# A nanobody against a four-helix bundle protein, one mutation at a time

The target is a four-helix bundle protein from bacteria.

Target sequence: MARYENLPIFRKAMELAVEVETAVRDFPRYHKYAIGADLRDLARHLYSLIIRVNSQADKVASLTELRDKSEEMKAMIVMAKEIKAFKGFKEFERLAISATEISRQSEGWLRNQKNSRPESQAPSGARERA

Starting nanobody sequence: QVQLVESGGGSVQAGGSLRLSCAASGNVDKVVIAGWFRQGPGKEREGVASIFKALSLGYYTDSVKGRFTISQDNAKNTIYLQMNSLKPEDTAMYFCAGRTKTSDDPLDPAGMDYWGRGTQVTVSS

Predicted complex (target, then binder):
């Protein structure tokens, strides 16, 4: 089994991408092809970034990009809620919870990688990797 | 499996301020929305303010917007309600509540799974 498919953060990123597809399907037409398209693109970019991070020996630069894009994802989900693109509040909640978890795991992974240098300290607060 | 304990209620003159606290214990990591609800004499319990904990987003009933602020301190498992410019109509028993499941209304009392015992807020003219 390929290593990235077993990473908890990859499973969560795939969950988010599926949740985004479901939520955007129910967006009003105007929003579906505007911010809806952007949400779909960014969700796909997140799991693609995780694959790239997993393939690299020095992960700090790509984890920094993953962390930054995860923050962008959270902000875009909030914007979609503010412009009333979501069918209901619970669709917003599902996406927000998933994106927040990805952001937390990416921050923990980044901290762990920085701490893996010769002078590194105790592991970060990141979720366990598979 | 979540316990909620309110504090900070009391009496204050109109225009005054109070800060309510709600300390949570137990399986708190599963709480999606926590918030404040109130019930005046002979009235139904109504939502006042709630917080979507993952993003610290606050939601308010119209009558308190601009006057009340909900916040959280996750290190202490506590949510707060800062109540400014209090009016006599804010007089009520205030309850802390939380839910673990998603719903379509962040201020709906029927959606809440856990409730505190309440703290009285009295605003005199």
């Amino acid at each position: 089994m390929a290593r990235y498919e077993n990473l908890p953060i990859f499973r969560k990123a795939m969950e988010l991408a599926v949740e985004v597809e479901t939520a955007v399907r129910d967006f009003p037409r105007y929003h579906k092809y505007a911010i809806g398209a952007d949400l779909r693109d960014l969700a796909r970019h997140l799991y693609s970034l995780i694959i790239r991070v997993n393939s690299q020996a020095d992960k700090v630069a790509s984890l920094t990009e993953l962390r930054d894009k995860s923050e962008e994802m959270k902000a875009m989900i909030v914007m979609a809620k503010e412009i009333k693109a979501f069918k209901g509040f619970k669709e917003f909640e599902r996406l927000a919870i998933s994106a927040t978890e990805i952001s937390r795991q990416s921050e923990g992974w980044l901290r762990n990688q920085k701490n893996s240098r010769p002078e590194s300290q105790a592991p970060s607060g990141a979720r366990e990797r598979a | 499996q979540v316990q909620l304990v309110e504090s900070g209620g009391g009496s204050v003159q109109a225009g005054g301020s109070l800060r309510l606290s709600c300390a949570a214990s137990g399986n708190v990591d599963k709480v999606v929305i926590a918030g404040w609800f109130r019930q005046g004499p002979g009235k139904e319990r109504e939502g006042v303010a709630s917080i979507f904990k993952a993003l610290s987003l606050g939601y308010y009933t119209d009558s308190v917007k601009g006057r009340f602020t909900i916040s959280q301190d996750n290190a202490k498992n506590t949510i707060y309600l800062q109540m400014n410019s209090l009016k006599p109509e804010d007089t009520a028993m205030y309850f802390c509540a939380g839910r673990t499941k998603t719903s379509d209304d962040p201020l709906d009392p029927a959606g809440m799974d856990y409730w505190g015992r309440g703290t009285q807020v009295t605003v005199s003219s």

Nobody has measured binding here: the structures and the effects on binding alike are computed by a model that predicts structure. Numbering is sequential along each chain.

## 1. V32L

Position 32 lies in the nanobody's first binding loop, CDR1, where V32 packs against I97 of the target. The incumbent, for now, is the starting design. Is binding gained or reduced with V32L?

Gained, by prediction, and plainly so. L32 still packs on target I97. Leucine is slightly larger than valine and just as nonpolar, so it may simply cover that isoleucine better. V32L is carried forward.

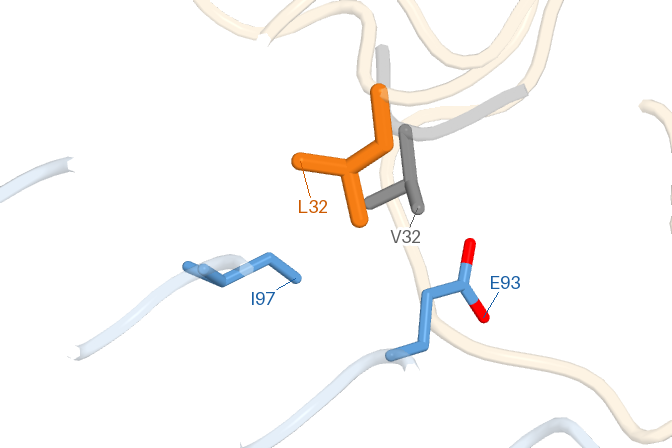
V32L in close-up, with the old side chain gray, the new one orange, and target residues E93 and I97 blue. Each close-up shows one of several predicted models, with close polar atoms joined by dashes; the discussion ignores those that don't recur across predictions.

## 2. L57F

L57 sits in the second loop, CDR2, and rests on target F92. Predict the consequence of L57F for target engagement.

Probably weaker engagement. The model finds no placement for F57 that it trusts, so there are no new contacts to read. Phenylalanine is bulkier and more rigid than leucine, and the space near target F92 may not suit it. The incumbent keeps L57.

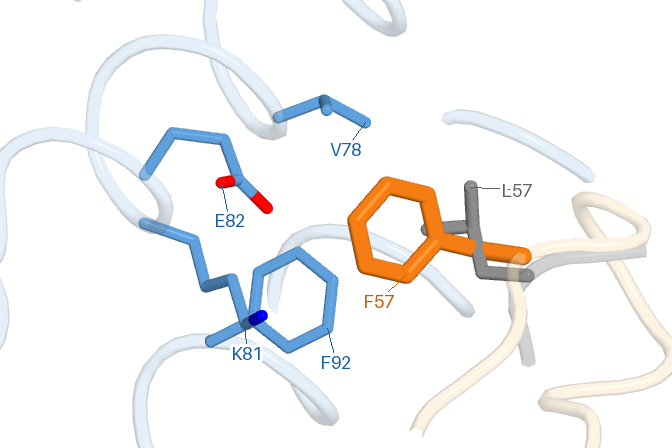
L57F in close-up, with target residues V78, K81, E82 and F92.

## 3. D105Q

D105 belongs to the long third loop, CDR3, but makes no steady contact with the target. The mutation removes a negative charge and keeps a polar side chain. Is D105Q an upgrade?

No, a downgrade, and a large one in the prediction. Q105 has no reliable modelled position. Since D105 touches nothing on the target, the contacts don't explain the loss. D105 stays.

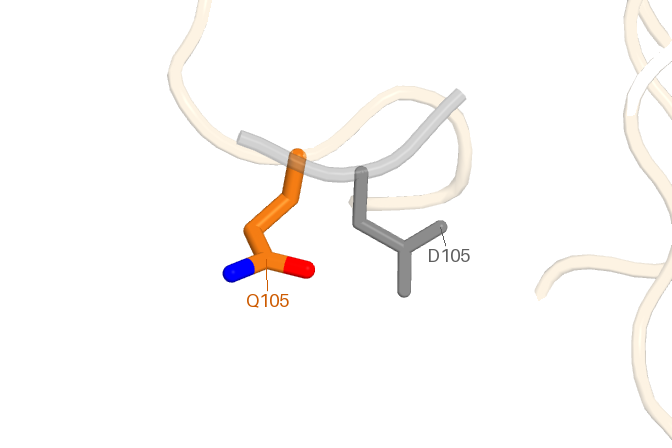
D105Q in close-up, where no target residue is close enough to be drawn.

## 4. R99T

R99, at the start of CDR3, forms a salt bridge with target E93: positive charge against negative. Threonine is shorter and uncharged. Does the R99T variant show enhanced affinity over the incumbent?

No, it is predicted to be greatly diminished. The model can't place T99 with confidence. The likely reason is the lost charge pairing, as threonine can't form a salt bridge with target E93. The incumbent retains R99.

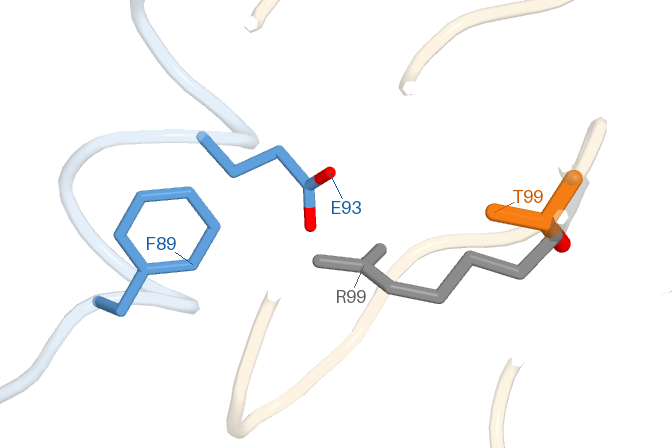
R99T in close-up, with target residues F89 and E93.

## 5. D29S/K30S/S103A

Three mutations arrive together. D29 and K30, in CDR1, have no steady contact with the target. S103, in CDR3, only grazes target F89, K90 and E93 in the incumbent. May I ask you to tell me whether this mutant binds the target less or more avidly than the incumbent?

More avidly, the model predicts, by a plain margin. S29 and S30 still touch nothing steadily, while the backbone of A103 now hydrogen-bonds to target E93. That contact may help, but this mutant alone can't divide the credit among its three mutations. All three are carried forward.

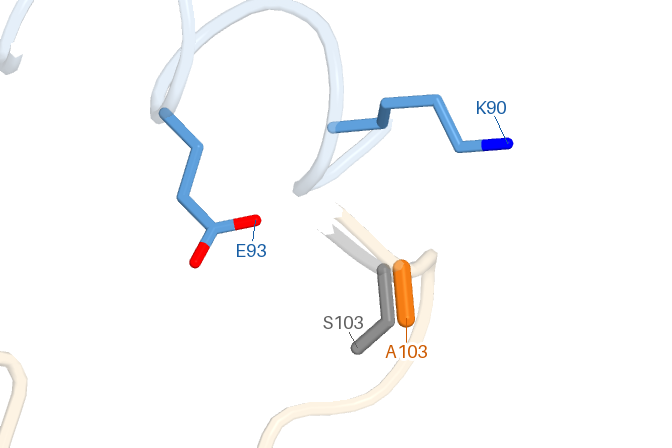
S103A in close-up, with target residues K90 and E93.

## 6. I33F

I33, in CDR1 beside L32, packs on target F89. Phenylalanine would keep the position nonpolar but make it larger and aromatic. Does the I33F variant outperform the incumbent at binding?

No, it underperforms badly in the prediction. F33 gets no dependable position against the target. Both side chains are nonpolar, so size is the likelier problem: there may be no room for a ring here. I33 remains.

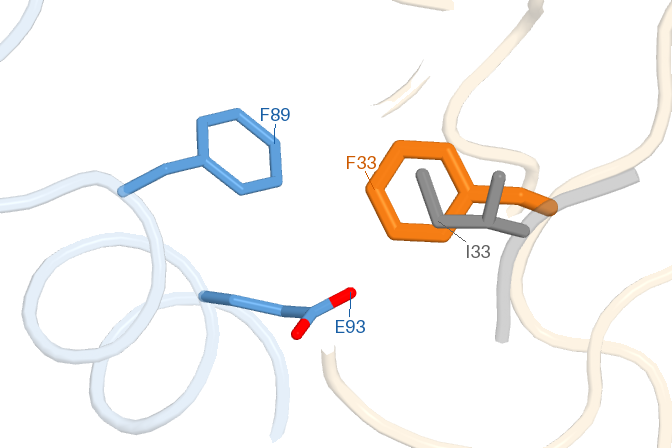
I33F in close-up, with target residues F89 and E93.

## 7. F52Y

F52, in CDR2, packs on target E93, A96 and I97. Tyrosine has nearly the same shape, plus one polar hydroxyl group. Is binding gained or reduced with F52Y?

Reduced, and by a large predicted margin. Y52 can't be placed with any certainty. The added hydroxyl may be poorly suited to a spot lined partly by nonpolar target residues, A96 and I97. The incumbent keeps F52.

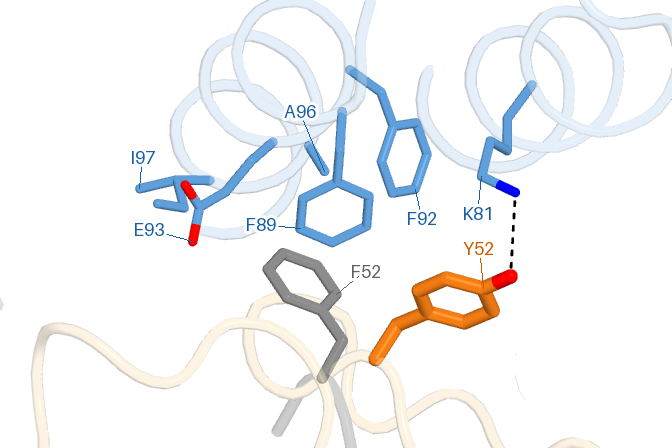
F52Y in close-up, with target residues K81, F89, F92, E93, A96 and I97.

## 8. Y59R/T102F/P106K

Y59, in CDR2, packs on target K81 and F89. In CDR3, T102 packs on target K90 and E93, and P106 on target F89. Predict the consequence of changing all three for target engagement.

Probably much weaker engagement. None of the new side chains has a trustworthy modelled position. One plausible contributor is charge, since R59 would bring a positive group towards the positive target K81. Still, the three mutations can't be told apart here. None is kept.

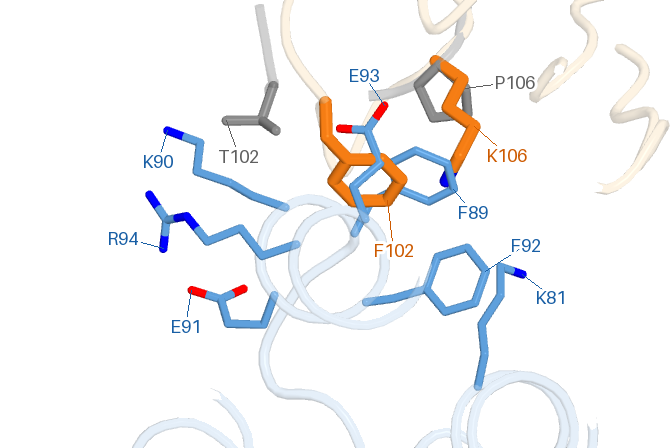
T102F and P106K, laid onto the earlier design's pose, with target residues K81, F89, K90, E91, F92, E93 and R94.

## 9. A103S

This mutation puts serine back at position 103 while leaving S29 and S30 in place. In the incumbent, the backbone of A103 hydrogen-bonds to target E93. Is A103S an upgrade?

No, a plain downgrade by prediction. S103 instead forms a backbone-to-backbone hydrogen bond with target K90, and L57 gains a contact with target V78. The loss suggests that alanine accounts for at least part of the gain seen with D29S/K30S/S103A. The contacts don't show why, as one hydrogen bond merely replaces another. A103 stays.

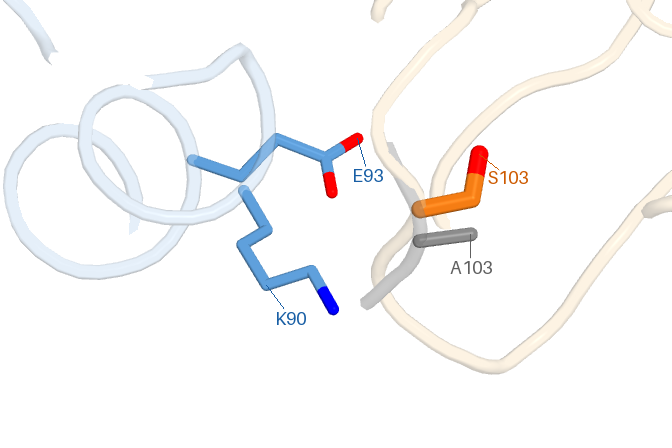
A103S in close-up, with target residues K90 and E93.

## 10. A103L

The same position now receives a much larger nonpolar side chain in place of A103, whose backbone bonds to target E93. Does the A103L variant show enhanced affinity over the incumbent?

No, it is strongly diminished in the prediction, and the model is unsure where L103 goes. Leucine's bulk may be too much for this close-fitting stretch of CDR3. The incumbent is unchanged.

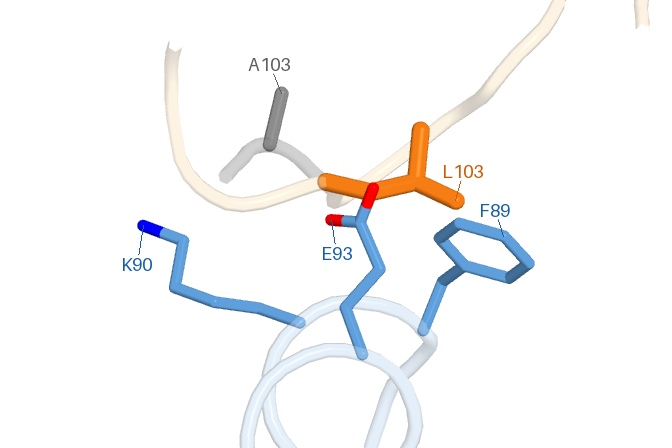
A103L, laid onto the earlier design's pose, with target residues F89, K90 and E93.

## 11. T102G/D104L/P106D

All three mutations fall in CDR3. T102 packs on target K90 and E93, and P106 on target F89. D104 packs on target K90, whose positive charge suits it, though target E91 brings a like charge close by. May I ask you to tell me whether this mutant binds the target less or more avidly than the incumbent?

Far less avidly, according to the model, which settles on no position for G102, L104 or D106. Losing the negative charge beside target K90 may contribute, but the trio offers no way to apportion blame. The incumbent keeps all three original residues.

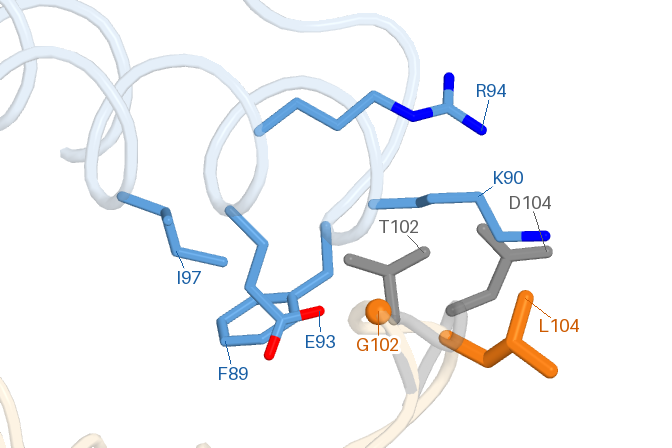
D104L and T102G, laid onto the earlier design's pose, with target residues F89, K90, E93, R94 and I97.

## 12. L57V/Y59A/D104G

Each mutation trims a side chain. L57 only skims target V78 and F92, Y59 packs on target K81 and F89, and D104 packs on target K90 with target E91 nearby. Does this mutant outperform the incumbent at binding?

No, it is predicted to underperform by a wide margin. V57, A59 and G104 all lack a confident placement. Smaller side chains probably leave less surface to hold the target, though which loss matters most is unknown. Nothing is carried forward.

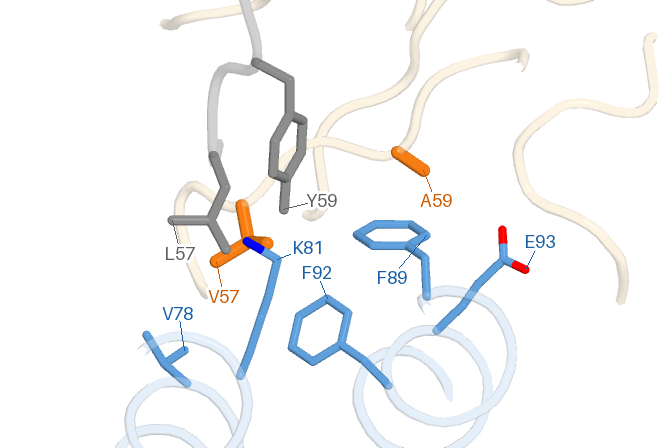
L57V and Y59A in close-up, with target residues V78, K81, F89, F92 and E93.

## 13. Y59W/T102D/P106L

Y59 packs on target K81 and F89, T102 on target K90 and E93, and P106 on target F89. The mutations bring a larger aromatic, a negative charge and a more flexible nonpolar residue. Is binding gained or reduced?

Reduced, with a large predicted effect. Again no new side chain is confidently positioned. D102 would sit near the negatively charged target E93, so repulsion may play a part, but the three effects remain tangled. The incumbent stands.

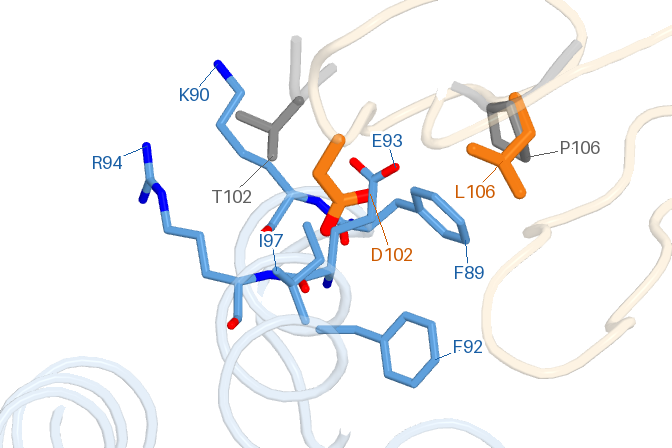
T102D and P106L, laid onto the earlier design's pose, with target residues F89, K90, F92, E93, R94 and I97.

## 14. F52L/D104E/P106K

F52 packs on target E93, A96 and I97; D104 on target K90, close to target E91; and P106 on target F89. D104E keeps its charge but is longer, while P106K swaps a nonpolar residue for a positive one. Predict the consequence for target engagement.

Probably much weaker engagement. L52, E104 and K106 are all left without a firm position. A charged lysine may be a poor partner for target F89, but this mutant can't single it out. All three mutations are dropped.

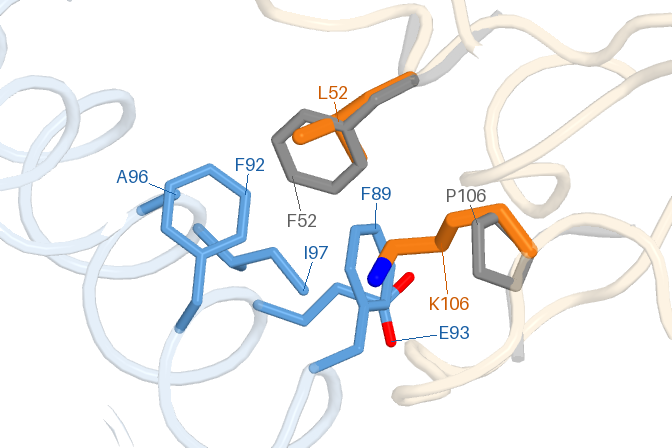
F52L and P106K, laid onto the earlier design's pose, with target residues F89, F92, E93, A96 and I97.

## 15. F52L

Here F52L stands alone, replacing the phenylalanine that packs on target E93, A96 and I97. Is F52L an upgrade?

Yes, an upgrade, and a large one by prediction. L52 packs on target F92 and E93. Nearby, A54 picks up target I97 and L55 picks up target A96, while Y59 loses target K81. Leucine is smaller yet still nonpolar, which may let the neighboring residues share the surface. It also implies that D104E, P106K or the two together spoiled the previous mutant. F52L is carried forward.

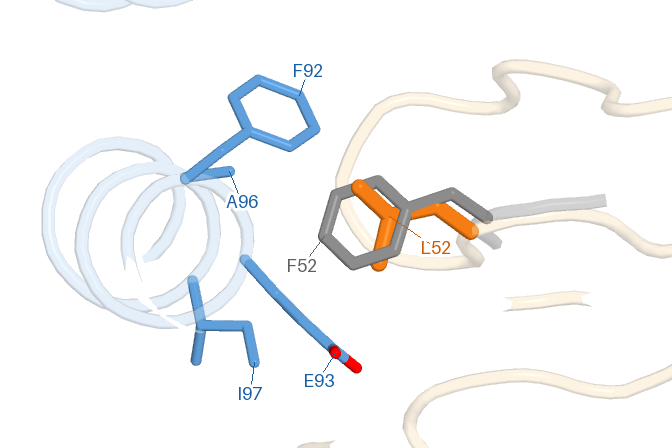
F52L in close-up, with target residues F92, E93, A96 and I97.

## 16. L57M

L57 still makes only light contact with target V78 and F92. Methionine is similar in size, nonpolar and more flexible. Does the L57M variant show enhanced affinity over the incumbent?

No, the two are predicted to be comparable. M57 packs on target V78 and F92, and L55 also reaches target F92, yet these extra contacts bring no predicted gain. The similar character of the two side chains may explain the tie. The incumbent keeps L57.

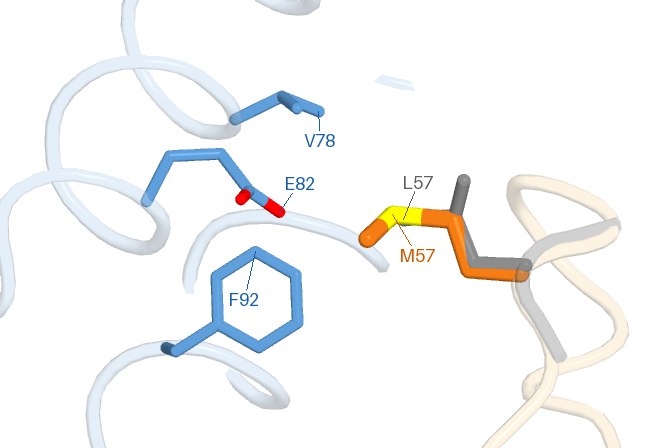
L57M in close-up, with target residues V78, E82 and F92.

## The final design

The last incumbent is the best overall. It carries V32L, D29S/K30S/S103A and F52L, and is predicted to bind far better than the starting nanobody.

Final nanobody sequence: QVQLVESGGGSVQAGGSLRLSCAASGNVSSVLIAGWFRQGPGKEREGVASILKALSLGYYTDSVKGRFTISQDNAKNTIYLQMNSLKPEDTAMYFCAGRTKTADDPLDPAGMDYWGRGTQVTVSS

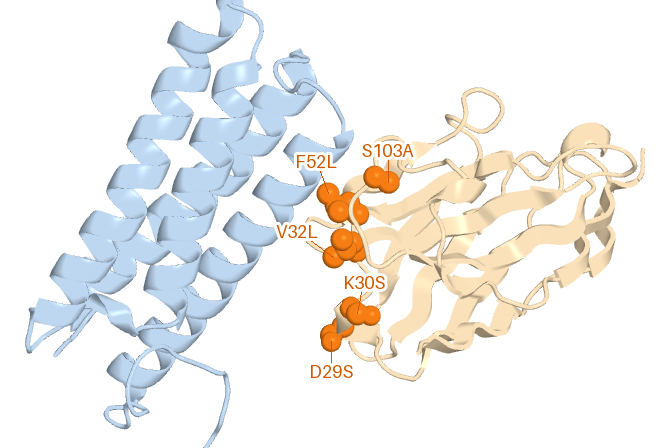
The whole final complex, with the target pale blue, the nanobody pale orange, and side chains that differ from the start shown as orange spheres.

## What this target wants from a binder

The predictions favor a nonpolar surface with one well-placed charge pair. In CDR1, position 32 favors leucine against target I97, and position 33 favors isoleucine over a bulky ring against target F89. In CDR2, position 52 wants a nonpolar side chain of moderate size: leucine does better than phenylalanine, and tyrosine does much worse. Position 57 accepts leucine or methionine but not phenylalanine. A54 and L55 add nonpolar contacts in the final model, though neither was ever varied.

In CDR3, R99 should keep its positive charge for target E93, and position 103 should stay small, with alanine ahead of serine and leucine far behind. D105 is best left alone, even though its role is unexplained.

Y59, T102, D104 and P106 call for more caution. Every mutant that alters them is predicted to be far worse, but they changed only in groups, so their separate contributions are unknown. Keeping all four is the safer choice. What the predictions advise against is extra bulk at positions 33, 57 and 103, added polarity at 52, and loss of the charge at 99.